A glutamate on a strand of the actinomycete acetate operon repressor offers a binder both a charged side chain and a backbone for hydrogen bonding. Nearby lies an alanine-rich helix face.

Target sequence: MQNVLNTLRVLEELATRQPVGVAELARAMELPKSTVQRALGTLRTAGWIRQTGTPPTRWTLTTKALLVGRQATGELGLRDVAVPVMEELRRAVDETVHLAVPEGDRVVLVERLETAQPVRIVLPLGQHLSGHASANGKAILAARSPEAVDRYVADGLTRFTEATIDDPDALRAELAATHARGYALNEGEWRTDVAAVAAAILGPDGTPVASMSVNLPASRCDRKRLDDLGVHVRAAAREISAALGYEEPRTA

Starting minibinder: MSEEEREIERLARELRRAFRRKDRIIAEARRDPSKRSEAYRFLIEVYPVFAKLRERYDRRGSDEEFEELKRDFLEVRWGVYDLSKLR

Computed backbone of the complex, before any changes:
Amino acid sequence: MQNVLNTLRVLEELATRQPVGVAELARAMELPKSTVQRALGTLRTAGWIRQTGTPPTRWTLTTKALLVGRQATGELGLRDVAVPVMEELRRAVDETVHLAVPEGDRVVLVERLETAQPVRIVLPLGQHLSGHASANGKAILAARSPEAVDRYVADGLTRFTEATIDDPDALRAELAATHARGYALNEGEWRTDVAAVAAAILGPDGTPVASMSVNLPASRCDRKRLDDLGVHVRAAAREISAALGYEEPRTA
Amino acid sequence: MSEEEREIERLARELRRAFRRKDRIIAEARRDPSKRSEAYRFLIEVYPVFAKLRERYDRRGSDEEFEELKRDFLEVRWGVYDLSKLR
Repeated sequence: MQNVLNTLRVLEELATRQPVGVAELARAMELPKSTVQRALGTLRTAGWIRQTGTPPTRWTLTTKALLVGRQATGELGLRDVAVPVMEELRRAVDETVHLAVPEGDRVVLVERLETAQPVRIVLPLGQHLSGHASANGKAILAARSPEAVDRYVADGLTRFTEATIDDPDALRAELAATHARGYALNEGEWRTDVAAVAAAILGPDGTPVASMSVNLPASRCDRKRLDDLGVHVRAAAREISAALGYEEPRTA
Repeated sequence: MSEEEREIERLARELRRAFRRKDRIIAEARRDPSKRSEAYRFLIEVYPVFAKLRERYDRRGSDEEFEELKRDFLEVRWGVYDLSKLR
């Protein structure tokens, strides 16, 4: 049991430090070198890691991590469905398009299609964004239950800028408006120079499995433009949701 | 008048009636934080009515009357968004 957990932890630490040797891993993890060497041997035998071609011995992930990770995105593979739609959106609006997935109380960026414009907003893959101060986070929260929102709010609302919504009642109202609008707005709530819109991507049961955003410099975005982008991102997210099996309820 | 036209007129009339209150509601909420909940509720009240009207105009094409209602609606929506960002 303990050696299995150590092996998995070595894999995770290696992923962030690669290419990396046994000594560095052992120091970082506060484990004996022999323990880390045994874990690396297991991971190599299982095909998760390989040696680099130059001394001293360092280790990198193989493509097995990518293949296994692709299975975690659901039945159809979220990225396979989303990327063509994201490309159409990027061409239509000529701004950077990001795809994020929920992870705990935050969202993590997993895909990005960049505008060719020289001044642009590009966020690193793997970056976590706030649930309440990012457009992607708000889009996801707005599609969740009131109980999920209550749990989120209970941990406190970090203020990133003077524009961050950090009052619980104000946030609940904006999330209700986001739900009604079909896209989240963001004018400087995370970074003062960033404007964004985002829409939730729903799975077959109507729960949010991802969100898609258009992010751009505030300097080239007035409110008319931002709403126009919001309509585009909403339509694109609905297309992806339908391809994942979501059926919109009839309006009453 | 067709059933569609009667429904458009009904929705538009409801919005015009509600929008008589918009300037007061937003101004009071800006001045007095205890009034912000009323502004939030006002947006949620008018949103579904506007959404139904917009759907019908999407099919028939816009006109000057709808564009005026749309401007009033956007004033409310952006005004309430601005209120949500105040301390």

All structures here, and every gain, loss or tie in binding, are computed rather than measured. Mutations are always in the 87-residue helical binder, and higher residue numbers belong to the target. Each step modifies the incumbent, the best design so far, and is compared with it.

## Step 1

Problem: The binder's Tyr40 rests on target Ala170 and Ala173, and Ser84 on Ile165. What do p.Tyr40Ile and p.Ser84Ile do together?

Solution: Predicted binding is much weaker. No reliable pose emerges, and the two mutations' effects cannot be separated.

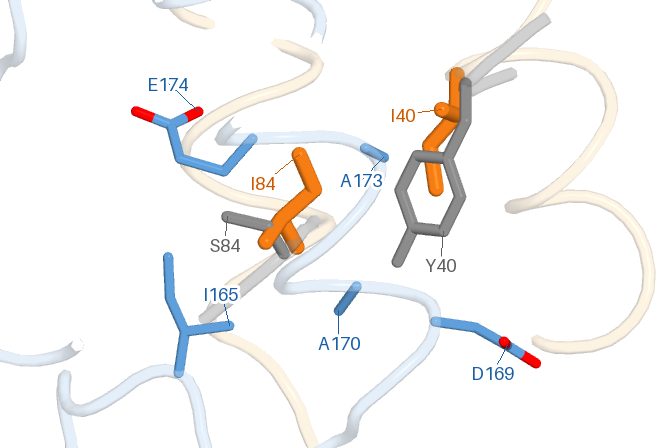
Mutations p.Tyr40Ile and p.Ser84Ile, with old side chains gray, new ones orange and target residues, including Ile165, Ala170 and Ala173, blue. These views use one predicted model apiece and draw its polar contacts as dashes; only those that persist from model to model count as bonds in the text.

## Step 2

Problem: Arg77 forms a salt bridge with target Asp227 but lies against Arg181, while Val80 has no lasting contact. How does p.Arg77Ala with p.Val80Ile fare?

Solution: Predicted binding is stronger, and both are kept. Ala77 grazes Glu174, Ala177 and Arg181, and Ile80 grazes Ala173. Relieving repulsion between the arginines may help, though neither mutation is tested alone.

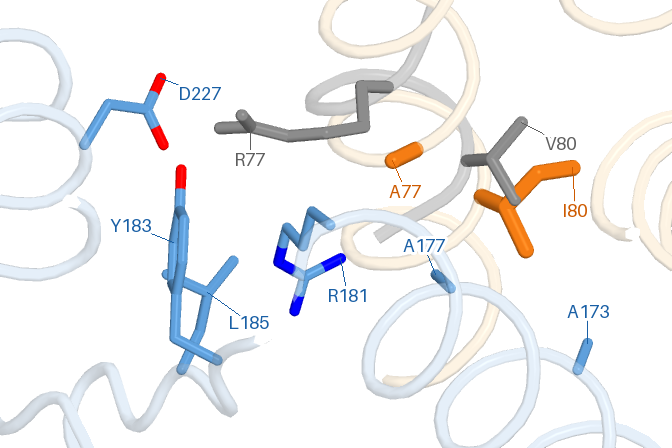
Mutations p.Arg77Ala and p.Val80Ile with target Ala173, Arg181 and Asp227.

## Step 3

Problem: Lys85, near target Arg223, touches Ala163 and engages Glu187 through a salt bridge and a backbone hydrogen bond. What follows from p.Lys85Asp?

Solution: Much weaker binding is predicted. The binder adopts a different pose, with Asp85 making no stable contact, probably because Glu187 repels it.

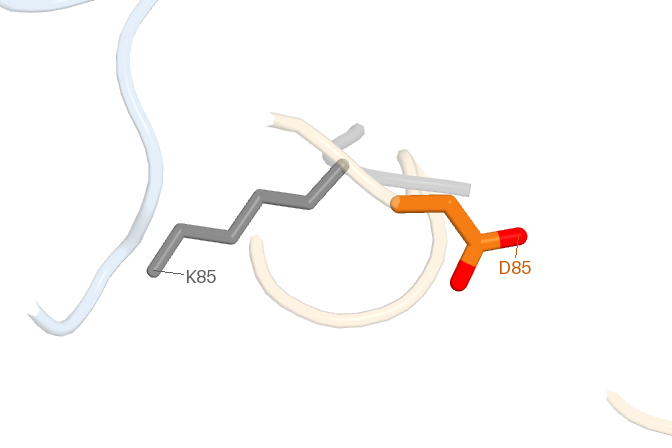
Mutation p.Lys85Asp, with the old binder overlaid on the new pose.

## Step 4

Problem: Tyr40 covers target Asp169, Ala170 and Ala173, and Arg56 brushes Thr251. What about p.Tyr40Ile with p.Arg56Leu?

Solution: Predicted binding weakens sharply. The binder shifts, Ile40 only skims Ala170, and Leu56 has no steady partner. Losing the ring is a plausible cause, though not isolated here.

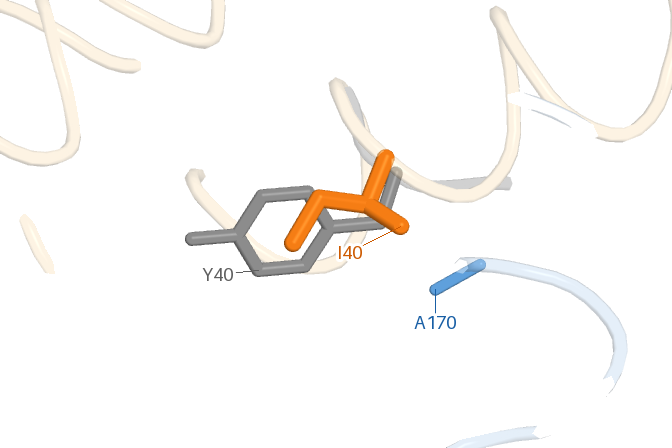
Mutation p.Tyr40Ile near target Ala170, with the old binder overlaid on the new pose.

## Step 5

Problem: Tyr40 covers the same patch, while Arg54 hydrogen-bonds to the target's Ala180 backbone near Arg234 and Arg238. What comes of p.Tyr40Val with p.Arg54Trp?

Solution: The pair gives far weaker predicted binding. In a shifted pose, Val40 loses contact and Trp54 lies against His179 and Ala180. Either the smaller valine or the bulkier tryptophan could be responsible.

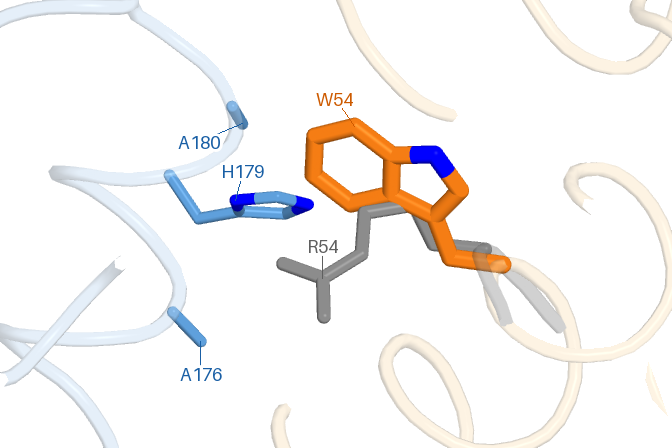
Mutation p.Arg54Trp near target His179 and Ala180, with the old binder overlaid on the new pose.

## Step 6

Problem: The incumbent retains Arg54 and its hydrogen bond to target Ala180. What does p.Arg54Lys do?

Solution: Predicted binding is about the same, and Arg54 stays. Lysine remains near Arg238 without the hydrogen bond, suggesting that this bond contributes little.

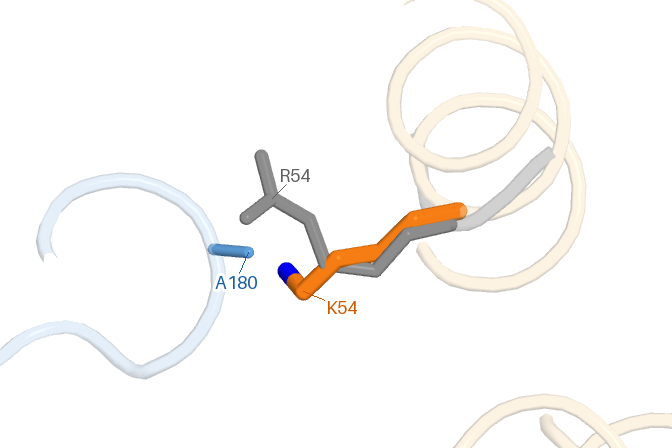
Mutation p.Arg54Lys near target Ala180, with the old binder overlaid on the new pose.

## Step 7

Problem: Arg59, in the binder's second helix, hydrogen-bonds to target Thr251. How does p.Arg59Pro compare?

Solution: Binding is predicted to be weaker. Pro59 makes no lasting contact, and proline, lacking a backbone amide hydrogen, probably disturbs the helix.

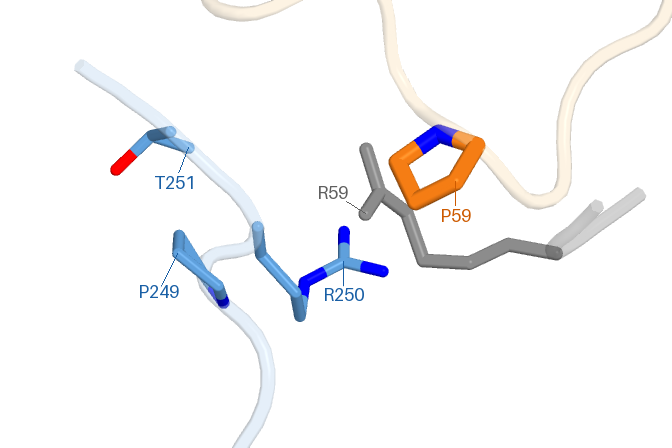
Mutation p.Arg59Pro with target Pro249, Arg250 and Thr251.

## Step 8

Problem: Arg56, in the same helix, only brushes target Thr251. What is the effect of p.Arg56Tyr?

Solution: Stronger predicted binding makes this the incumbent. Tyr56 has no steady target contact, although the binder's Leu43 now meets Ala177. The effect may be indirect, since the tyrosine's contacts do not explain it.

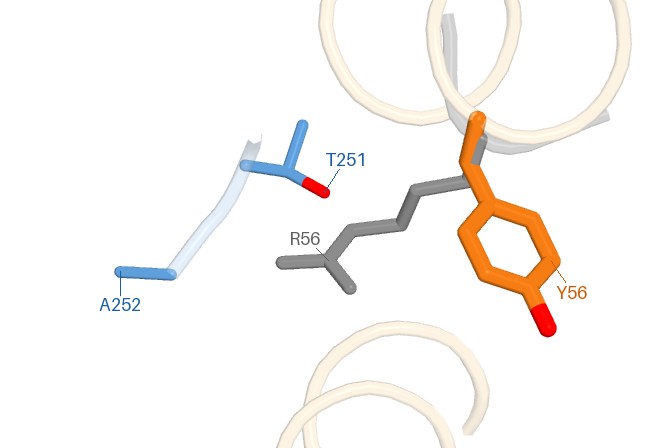
Mutation p.Arg56Tyr with target Thr251 and Ala252.

## Step 9

Problem: Ala77, in the binder's third helix, lightly touches target Glu174, Ala177 and Arg181. What happens with p.Ala77Asp?

Solution: Predicted binding weakens. Asp77 forms a salt bridge with Arg181 but approaches Glu174, and the binder's Leu74 leaves Arg181. With both charges nearby, this spot seems to suit a small neutral residue.

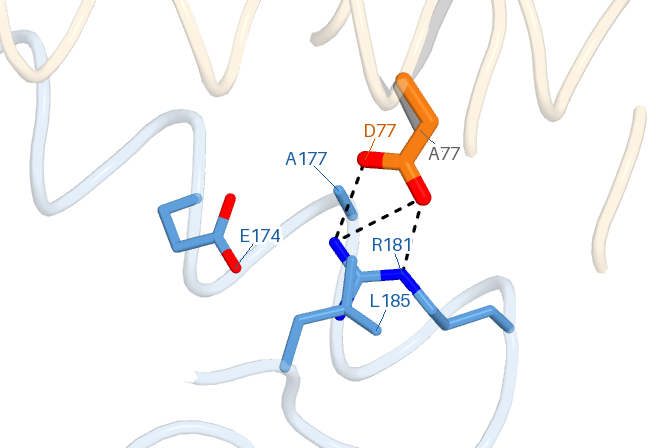
Mutation p.Ala77Asp with target Glu174, Ala177 and Arg181.

## Step 10

Problem: Trp78 nestles against target Leu185, Glu187, Arg223, Leu226 and Asp227, hydrogen-bonding to the last. What does p.Trp78Arg change?

Solution: The variant has weaker predicted binding. Arg78 forms salt bridges with Glu187 and Asp227, but loses both leucines and sits against positive Arg223. The new ion pairs apparently cannot replace the indole's broad nonpolar packing.

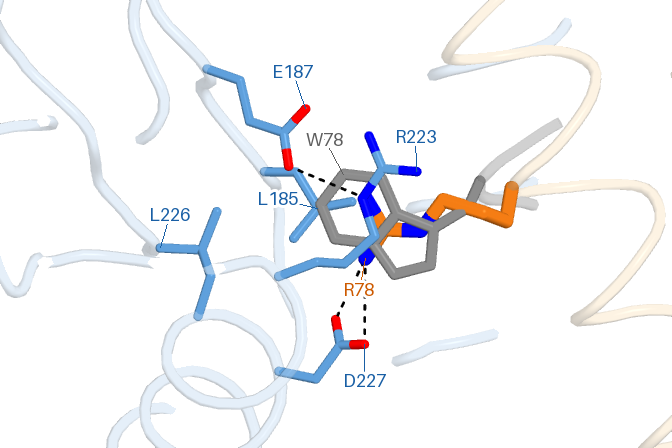
Mutation p.Trp78Arg with target Leu185, Glu187, Arg223, Leu226 and Asp227.

## Step 11

Problem: In this incumbent, Arg59 just grazes target Thr251. How does p.Arg59Lys fare?

Solution: Predicted binding hardly moves, and the incumbent stands. Lys59 rests on Thr251, plausibly because one long, positive side chain serves much like another here.

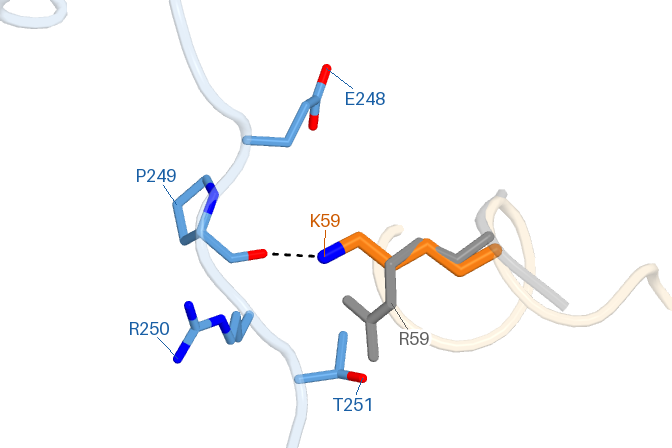
Mutation p.Arg59Lys with target Glu248 through Thr251.

## Step 12

Problem: Given the same light contact between Arg59 and target Thr251, what about p.Arg59Asn?

Solution: No real change in binding is predicted, so Arg59 remains. Asn59 loses the contact, while the binder's Arg60 hydrogen-bonds to Thr251. This supports a backbone explanation for proline's earlier cost.

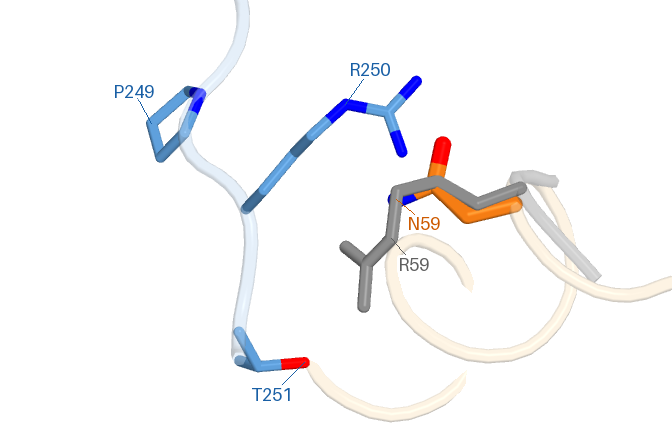
Mutation p.Arg59Asn with target Pro249, Arg250 and Thr251.

## Step 13

Problem: Tyr40 still spans target Asp169, Ala170 and Ala173. What does p.Tyr40Ile do alone?

Solution: Predicted binding is far weaker. Ile40 reaches Asp169 and Ala170 but not Ala173, and the binder shifts. Alanines leave a shallow surface that a broad ring probably covers better than a short branched chain, consistent with steps 1, 4 and 5.

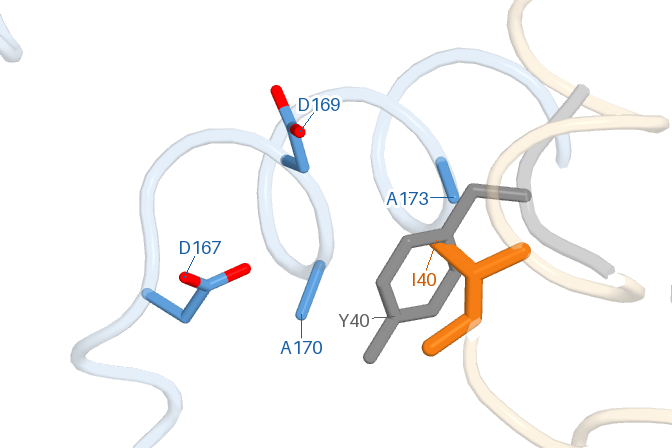
Mutation p.Tyr40Ile with target Asp169, Ala170 and Ala173.

## Step 14

Problem: Ser84 sits against target Ile165 and Ala170. What results from p.Ser84Thr?

Solution: Weaker binding is predicted. Thr84 keeps only Ile165 and the pose moves, suggesting little room for an extra methyl group.

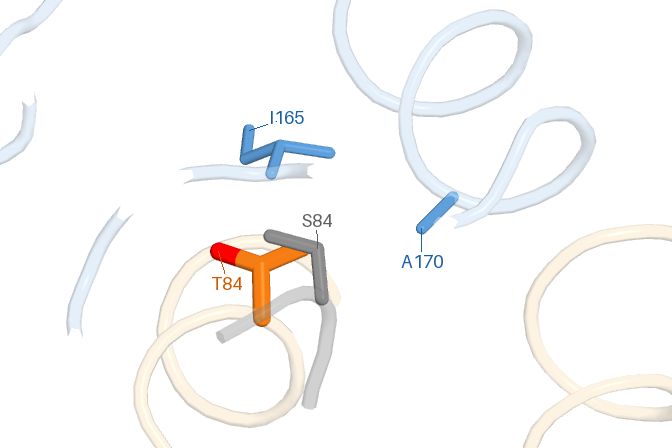
Mutation p.Ser84Thr with target Ile165 and Ala170.

## Step 15

Problem: Lys85 touches target Ala163 and holds Glu187 by side chain and backbone. How does p.Lys85Leu compare?

Solution: Predicted binding becomes much weaker. Leu85 meets Ala163 and Glu189 but forms neither bond to Glu187. Taken with the aspartate result, this suggests that lysine's charged amino group is what matters.

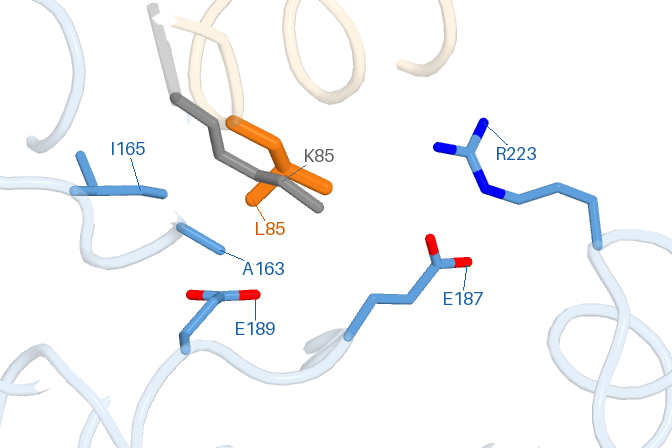
Mutation p.Lys85Leu with target Ala163, Glu187 and Glu189.

## Step 16

Problem: Tyr47, in the binder's second helix, lies on target Ala176, His179 and Ala180. What follows from p.Tyr47Ser?

Solution: Predicted binding is stronger, and the mutation is kept. Ser47 touches only Ala176, but the binder's Ile44 gains Arg172 and Ala173, and its Glu4 reaches Ala252. A smaller residue may let the helix settle more snugly.

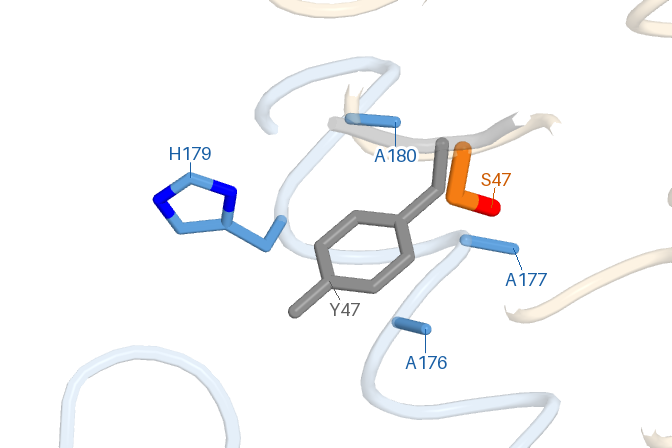
Mutation p.Tyr47Ser with target Ala176, His179 and Ala180.

## Step 17

Problem: Ile44 contacts target Arg172 and Ala173, and Ser47 contacts Ala176. What do p.Ile44Met and p.Ser47Arg do together?

Solution: They make predicted binding far weaker, with no dependable pose. Longer side chains may crowd the target helix, but neither can be singled out.

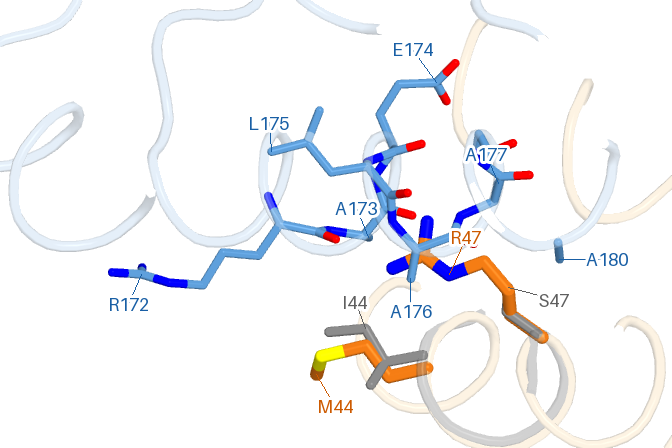
Mutations p.Ile44Met and p.Ser47Arg, overlaid on the earlier pose, with target Arg172, Ala173 and Ala176.

## Step 18

Problem: Asp82 forms a salt bridge with target Arg223, close to Glu187. What does p.Asp82Glu do?

Solution: Predicted binding is essentially unchanged, and Asp82 stays. Glu82 remains near Glu187 without the salt bridge, which therefore seems dispensable.

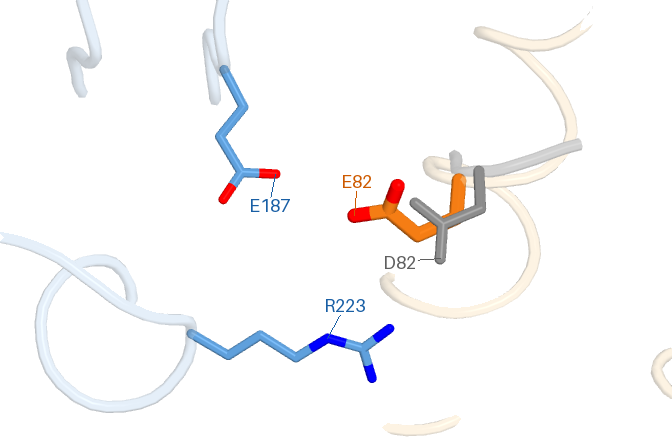
Mutation p.Asp82Glu with target Glu187 and Arg223.

## What the target wants

The best design carries p.Tyr47Ser, p.Arg56Tyr, p.Arg77Ala and p.Val80Ile, and its predicted binding is much stronger than the starting design's.

Final sequence: MSEEEREIERLARELRRAFRRKDRIIAEARRDPSKRSEAYRFLIEVSPVFAKLREYYDRRGSDEEFEELKRDFLEVAWGIYDLSKLR

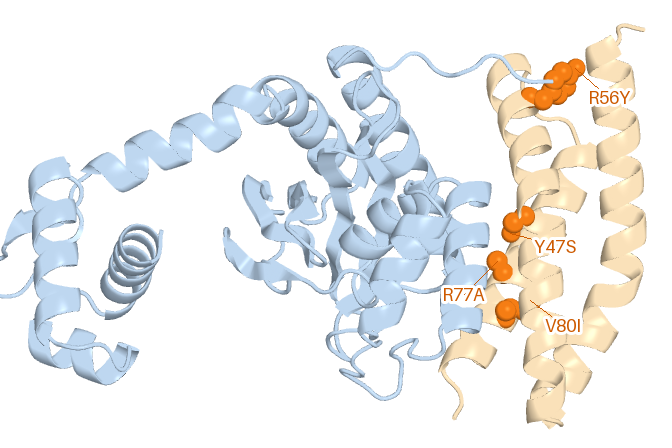
The final complex, with the target pale blue, the binder pale orange and changed side chains as orange spheres.

The predictions favor three binder anchors: the Tyr40 ring on target Ala170 and Ala173, the Trp78 ring against Leu185 and Leu226, and positive Lys85 at Glu187. The binder's Tyr81 also hydrogen-bonds to Glu189 and the Glu187 backbone, though no step tests it.

Around these, the predictions favor small residues: serine at 47 and 84, and alanine at 77, introduced alongside Ile80. Tyrosine is preferred to arginine at 56, for unclear reasons. Lysine at 54, lysine or asparagine at 59, and glutamate at 82 are tolerated. The predictions disfavor short branched residues at 40, arginine at 78, aspartate or leucine at 85, charge at 77, extra bulk at 84, proline at 59, and methionine at 44 combined with arginine at 47.